# Mutating a minibinder against a Dehalogenimonas protein-tyrosine-phosphatase

Target phosphatase sequence: MNKILFVCYANMCRSPMAEVLYKANMGRRQDEVQSCGTGAEDGCPASPGSVKAIARYQDNSGRPLSLRNHKSQALNHPLLKWADLVLTTDIGRSHSVRRFAPEEAYKVFTIGEFVGSGDQVPDPVGGTDADYQRCAKQLDDMTKLVASRLNDIENGRFTTEVASV

Starting binder sequence: QDFDSKDDEIANQLKFILHMRLKARLRKEGVKIKDEDDFDSEINEAADKLLKLVKEGKSKEEVEAEMEKELDRIVEILKARQ

Structure prediction before any mutation:
Amino acid sequence: MNKILFVCYANMCRSPMAEVLYKANMGRRQDEVQSCGTGAEDGCPASPGSVKAIARYQDNSGRPLSLRNHKSQALNHPLLKWADLVLTTDIGRSHSVRRFAPEEAYKVFTIGEFVGSGDQVPDPVGGTDADYQRCAKQLDDMTKLVASRLNDIENGRFTTEVASV
Amino acid sequence: QDFDSKDDEIANQLKFILHMRLKARLRKEGVKIKDEDDFDSEINEAADKLLKLVKEGKSKEEVEAEMEKELDRIVEILKARQ
């Protein structure tokens, strides 16, 4: 069981969607998951576009995923200390987290870096329902790869480029 | 001792992998660790040894084998603290 923190800017769109999608996609893993934002205010609901987009996906019992009870939270030192792995939507968020807590930098990756794709997750804010749906689909695919990569790392398979330097 | 930014990246990756694999091994072996327990020094020591092998141009297989030895050593230290 690992403690995973997803990070975006406002914690109203991308990181809340990643949080609930990861919980749906982690299979037999018993990970704890939270999300936060580098520029978030505490207590804000998830954006309506995110609530709508995420409802197209289901949990392990077949029930639609929901962000209706989501409350945003700002990045803070307790959350970073709690986390075993910090996954950001883009390189700018990774830089912000590393500056905020340099001692935690070793566990900070973009989701794309972590899964080996290099993709970043664009902010859907101000977009159409299709933009939010595209964002949710991207995060659905990426969170499946996160769970798979954690299994690989824990099983002793060397899946990083560490020795190639 | 001074490292460039690339060495810091490699060291962070090694530290992360060591952390994840150690926690997985402890779960499998039923070894409980308290939240207050500090094994950062053991992880940092192992990461430094592995970084040295990487800088010496050792193969991925050699680095992996040494990582597994370091994990075995740390697990035994933590078991002895039970």

All structures were computer models, and every effect on binding was predicted from their interfaces rather than measured.

## Gln13 to Arg, Ile17 to Val, His19 to Phe

In the binder's first helix, Gln13 lay against target Val162, Ile17 against target Phe158 and His19 against target Tyr106. Predicted binding was essentially unchanged, so the parent sequence stayed. Arg13 formed a salt bridge with target Glu113, but the shorter Val17 lost Phe158, perhaps offsetting that gain.

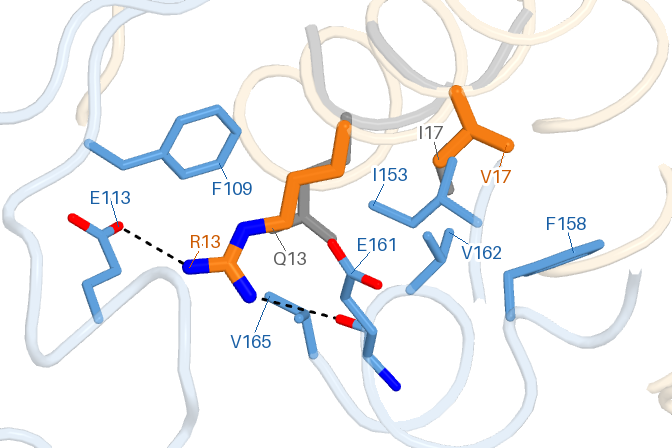
Gln13 to Arg and Ile17 to Val near target Glu113, Phe158 and Val162, with old side chains gray, new ones orange and target residues blue. Here and below, any dashes link polar atoms that lie close in one sampled model; some don't hold up in repeat predictions, and the text doesn't count them.

## Glu42 to Asp, Lys60 to Pro, Glu64 to Asn

Glu42 had no stable target contact, while in the third helix Lys60 touched target Ala163 and Glu64 target Phe158. This variant was predicted to bind about as well and was set aside. Pro60 kept Ala163 and Asn64 moved to target Thr159, apparently an even trade.

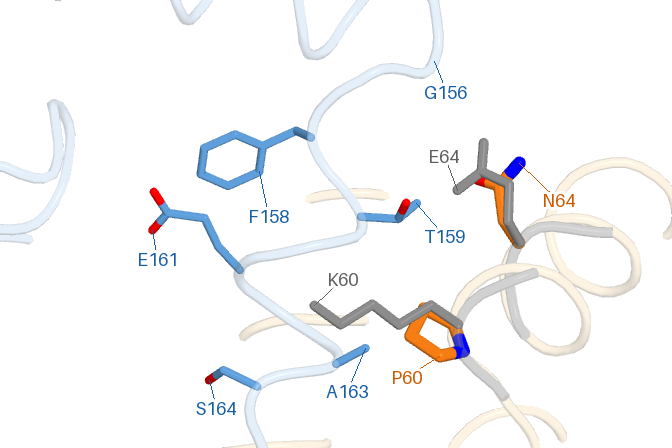
Lys60 to Pro and Glu64 to Asn near target Phe158, Thr159 and Ala163.

## Asn12 to Trp, Phe16 to Lys, His19 to Tyr

Asn12 and His19 rested on target Tyr106, and Phe16 sat among target Leu85, Tyr106, Lys107, Phe109 and Phe114. The mutations were predicted to weaken binding greatly and were dropped. No reliable binding arrangement emerged. Placing charged lysine in a largely hydrophobic pocket was a plausible cause, though it was not tested alone.

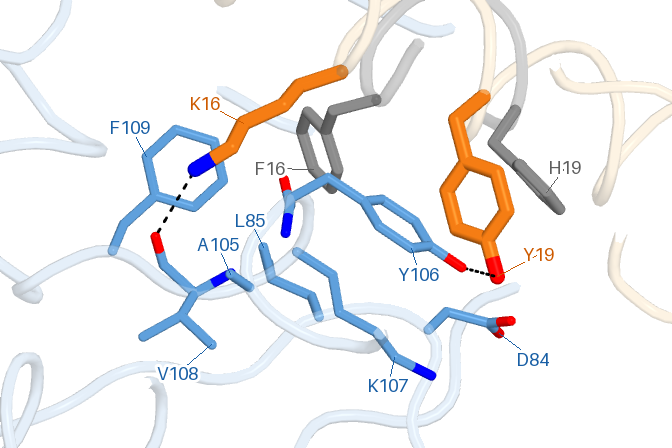
Phe16 to Lys and His19 to Tyr near target Leu85, Tyr106 and Phe109.

## Asp2 to Asn, Met20 to Ile

Asp2 made no lasting target contact; Met20, in the first helix, touched target Asn2 and Ile153. The pair was predicted to strengthen binding, and this variant became the parent sequence. Ile20 kept only Ile153, while neighboring His19 gained a hydrogen bond to target Asp84. The compact, branched isoleucine may have seated the helix better, although either mutation could have contributed.

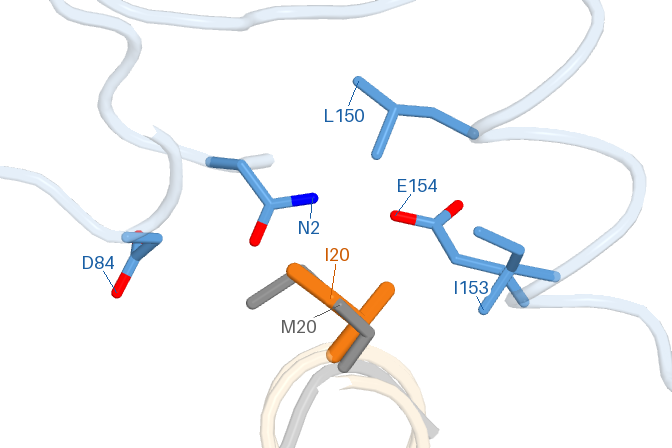
Met20 to Ile near target Asn2, Asp84 and Ile153.

## Lys60 to Asp, Glu64 to Lys, Asp72 to Ala

Lys60 lay against target Ala163 and Ser164, Glu64 grazed target Phe158 and Thr159, and Asp72 had no steady partner. Predicted to bind better, this variant became the parent sequence. Asp60 hydrogen-bonded to target Thr160, and Lys64 to the backbone of target Gly156 and Phe158. Lysine can donate hydrogen bonds to exposed carbonyls, as glutamate normally cannot, which probably suited this loop.

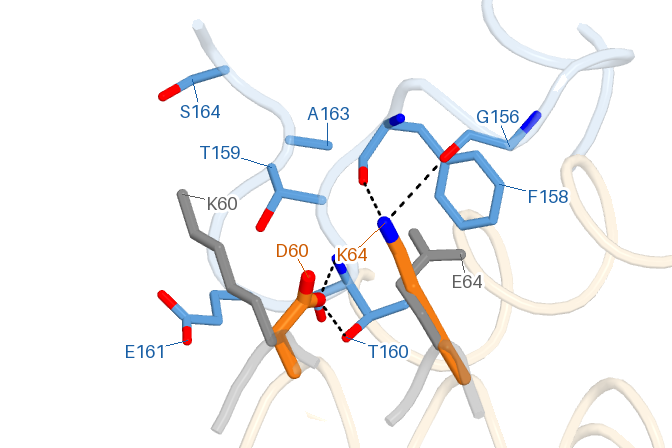
Lys60 to Asp and Glu64 to Lys near target Gly156, Phe158 and Thr160.

## Asn12 to Tyr, Gln13 to Arg, Asp60 to Lys

Asn12 touched target Tyr106, Gln13 now touched target Ala163, and Asp60 bonded to target Thr160. Predicted binding held level, and the parent sequence remained. Tyr12 added target Ala105, and Arg13 paired with target Glu113 but approached the like-charged target Arg98. Lys60 lost the Thr160 bonds, so gains and losses may have canceled.

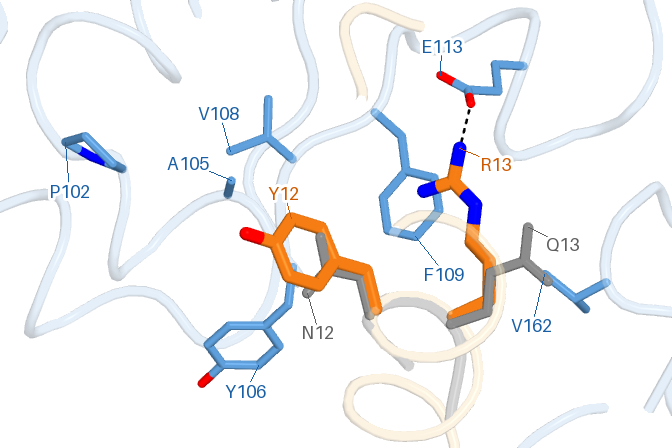
Asn12 to Tyr and Gln13 to Arg near target Ala105, Tyr106 and Glu113.

## Phe16 to Ala, Arg21 to Gln, Met67 to Ile

Phe16 filled its pocket, Arg21 hydrogen-bonded to the backbone of target Ile153 and Glu154, and Met67 touched target Phe158. The variant was predicted to bind far worse and was discarded. The binder shifted, Ala16 reached only target Phe109, and Gln21 held only Ile153. An emptied pocket and a shorter side chain at 21 probably both mattered.

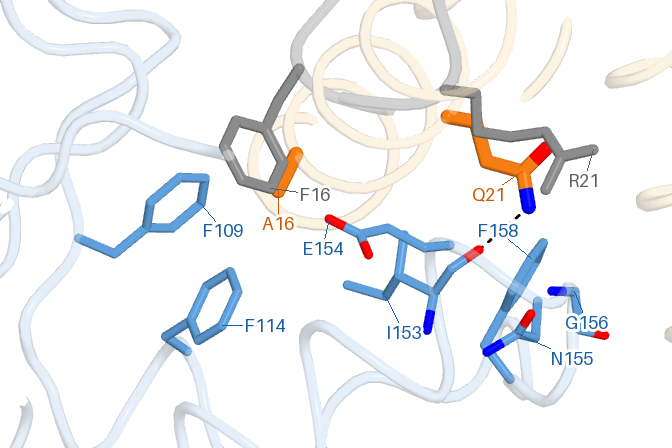
Phe16 to Ala and Arg21 to Gln near target Phe109, Phe114 and Ile153.

## Gln13 to Asn, Ile17 to Met, Asp40 to Glu

Gln13 contacted target Ala163, Ile17 contacted target Phe158, and Asp40 brushed target Lys81. With little change in predicted binding, the parent sequence stood. Met17 reached target Ile153 as well, but His19 lost target Asp84, possibly erasing any benefit.

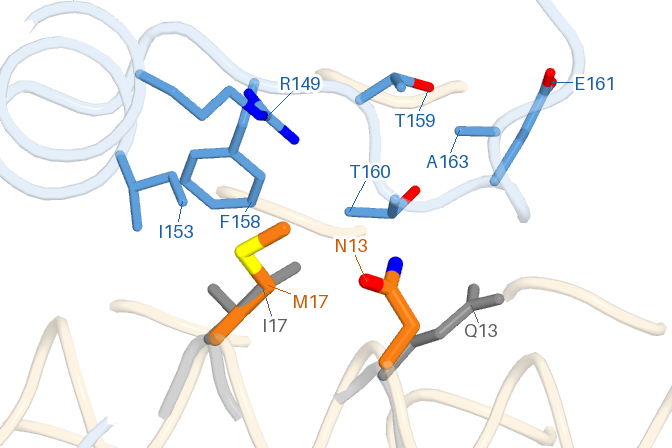
Gln13 to Asn and Ile17 to Met near target Ile153, Phe158 and Thr160.

## Arg21 to Leu, Arg27 to Val

Arg21 bonded to the target backbone and lay across target Ile153 and Phe158; Arg27 touched target Met1 and formed a salt bridge with target Glu154. The mutations were predicted to leave binding much the same and were not kept. Both positions lost their polar bonds, but Leu21 covered Ile153, Glu154 and Phe158, suggesting that nonpolar packing could substitute.

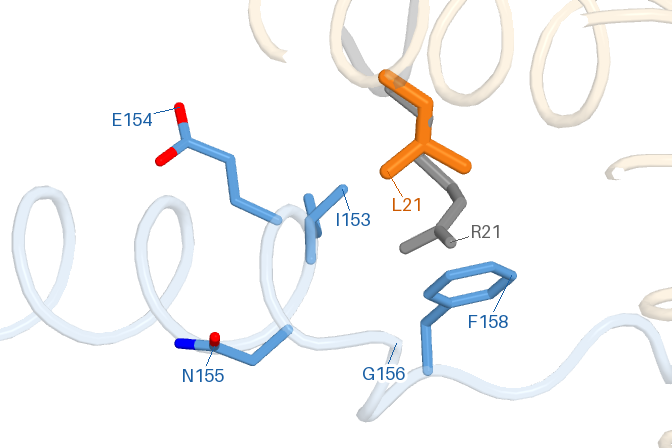
Arg21 to Leu near target Ile153, Glu154 and Phe158.

## Arg27 to Tyr, Asp35 to Asn, Asp60 to Glu

Arg27 engaged target Met1 and Glu154, Asp35 sat in a loop without a steady partner, and Asp60 bonded to target Thr160. Predicted binding scarcely moved, leaving the parent sequence in place. Glu60 preserved the Thr160 bonds, while Tyr27 lost both partners, again implying that the salt bridge was dispensable.

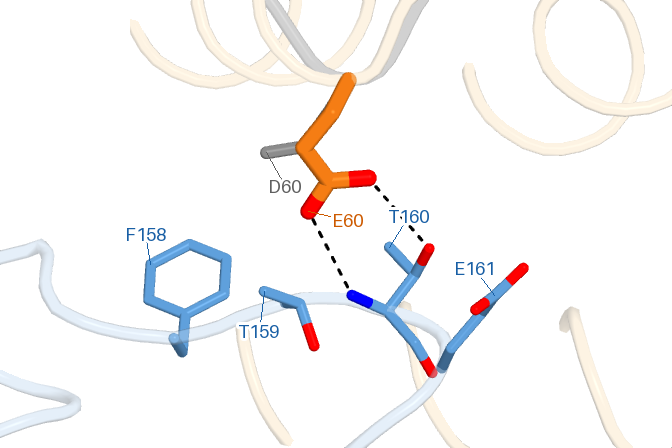
Asp60 to Glu near target Thr159 and Thr160.

## Phe16 to Met, Lys23 to Phe, Asp60 to Ser

Phe16 occupied its pocket, Lys23 formed a salt bridge with target Asp84, and Asp60 held target Thr160. Together the mutations were predicted to diminish binding sharply and were rejected. Met16 kept target Phe109 and Phe114 but lost Leu85, Tyr106 and Lys107, suggesting that a flexible chain could not replace the ring. The bonds to Asp84 and Thr160 also vanished, so the cause may have been shared.

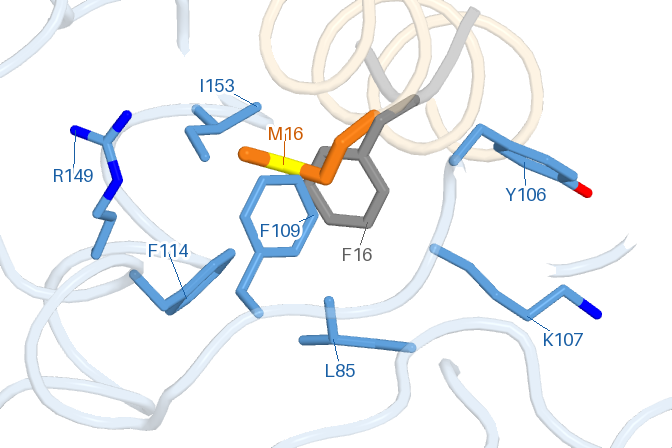
Phe16 to Met near target Leu85, Tyr106, Phe109 and Phe114.

## Ile17 to Val, Asp35 to Ser, Glu56 to Ala

Of these residues, only Ile17 had a steady partner, target Phe158. The variant was predicted to bind comparably and was not adopted. Val17 retained Phe158 this time, so the missing methyl group apparently cost little.

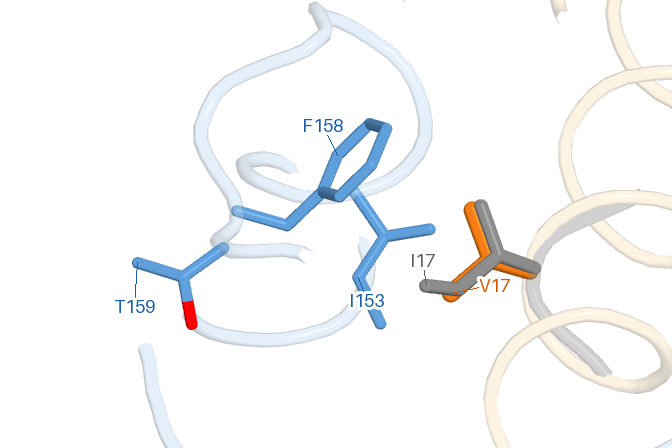
Ile17 to Val near target Ile153 and Phe158.

## Asn12 to Leu, Asp60 to Glu

Asn12 lay on target Tyr106, and Asp60 bonded to target Thr160. No real change in binding was predicted, and the parent sequence was retained. Leu12 stayed on Tyr106 and Glu60 bonded to target Thr159 and Thr160, largely reproducing the earlier interactions.

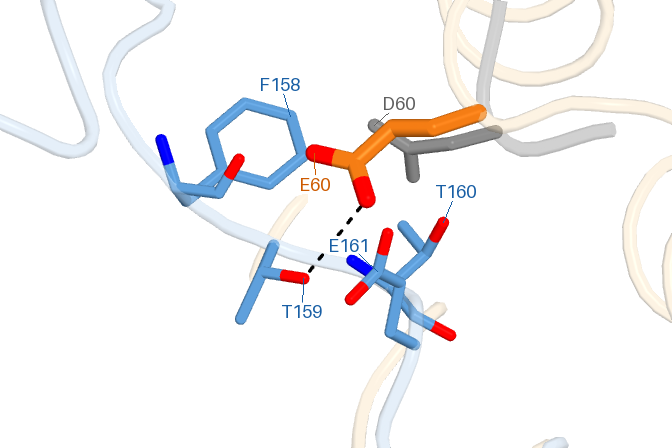
Asp60 to Glu near target Thr159, Thr160 and Glu161.

## Arg21 to Met, Lys23 to Arg, Arg27 to Gln, Asp60 to Lys

Arg21 bonded to target Ile153 and Glu154, Lys23 to target Asp84, Arg27 to target Met1 and Glu154, and Asp60 to target Thr160. This combination was predicted to weaken binding and was abandoned. Arg23 kept its salt bridge, but the binder shifted, Met21 touched only Ile153, and Lys60 disengaged. Because Lys60 and replacements of Arg27 had been tolerated earlier, Met21 or the accumulated losses seemed the likelier cause.

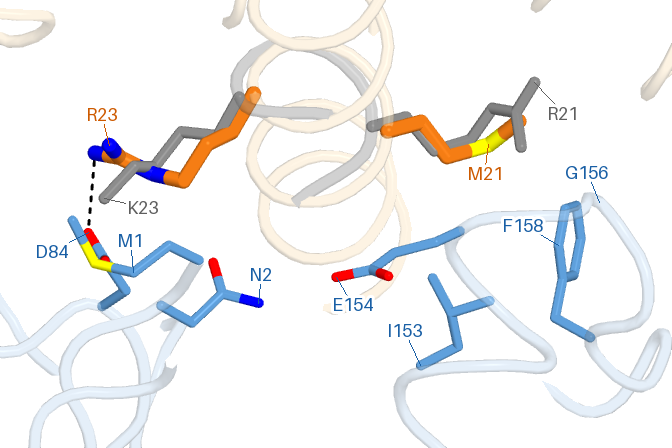
Arg21 to Met and Lys23 to Arg near target Asp84, Ile153 and Glu154.

## Arg21 to His, Asp35 to Ser, Asp40 to Gln

Arg21 spanned target Ile153, Glu154 and Phe158, Asp35 had no stable contact, and Asp40 skimmed target Lys81. The variant was predicted to bind much worse, so the parent sequence stayed. His21 kept Ile153 and Phe158 but lost Glu154; Ala24 also lost Glu154, and His19 lost target Asp84. A rigid ring at 21 may have unsettled the helix, although Gln40 could have contributed.

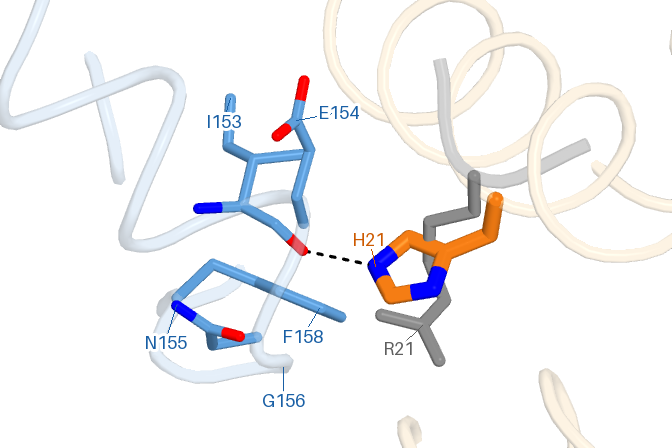
Arg21 to His near target Ile153, Glu154 and Phe158.

## Asp4 to Tyr, Asp8 to Glu, Asn12 to Met, Ile17 to Leu

Asp4 and Asp8 lacked steady partners, while Asn12 touched target Tyr106 and Ile17 target Phe158. These mutations were predicted to boost binding and were kept. Met12 extended to target Ala105, Leu17 added target Ile153, and Tyr4 grazed target Arg98 and Ala105. Broader hydrophobic coverage may have helped, but Tyr12 and Met17 had made similar contacts without a net gain, so no single mutation could be credited.

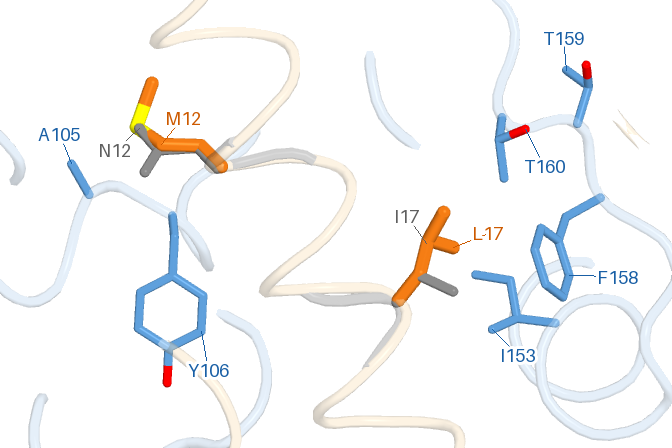
Asn12 to Met and Ile17 to Leu near target Ala105, Tyr106, Ile153 and Phe158.

## What the predictions favor

That last variant was the best overall and was predicted to bind far better than the starting binder, with a confidently modelled interface.

Final binder sequence: QNFYSKDEEIAMQLKFLLHIRLKARLRKEGVKIKDEDDFDSEINEAADKLLKLVKEGKSDEEVKAEMEKELARIVEILKARQ

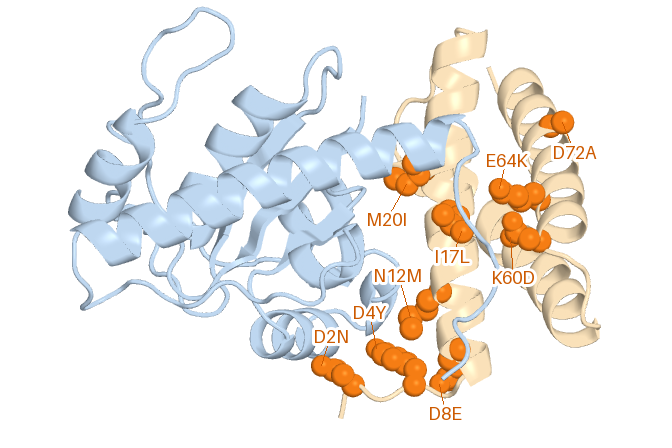
The final complex, with the target pale blue, the binder pale orange and the mutated side chains as orange spheres.

The predictions favored an aromatic anchor, Phe16, in the pocket lined by target Leu85, Tyr106, Phe109 and Phe114. Aliphatic side chains flanked it: Met12 on target Ala105 and Tyr106, and Leu17 and Ile20 around target Ile153. Position 21 appeared to need good coverage of target Ile153, Glu154 and Phe158, which arginine or leucine supplied.

Polar residues suited the edges. His19 and Lys23 met target Asp84, while Lys64 and an acidic residue at 60 bonded to the target loop from Gly156 to Thr160. The bonds from positions 27 and 60 appeared expendable, and a salt bridge from Arg13 brought no net gain.

The substitutions to avoid were Lys, Ala or Met at 16 and Gln, Met or His at 21. Each came with other mutations, but every variant carrying one was predicted to bind worse.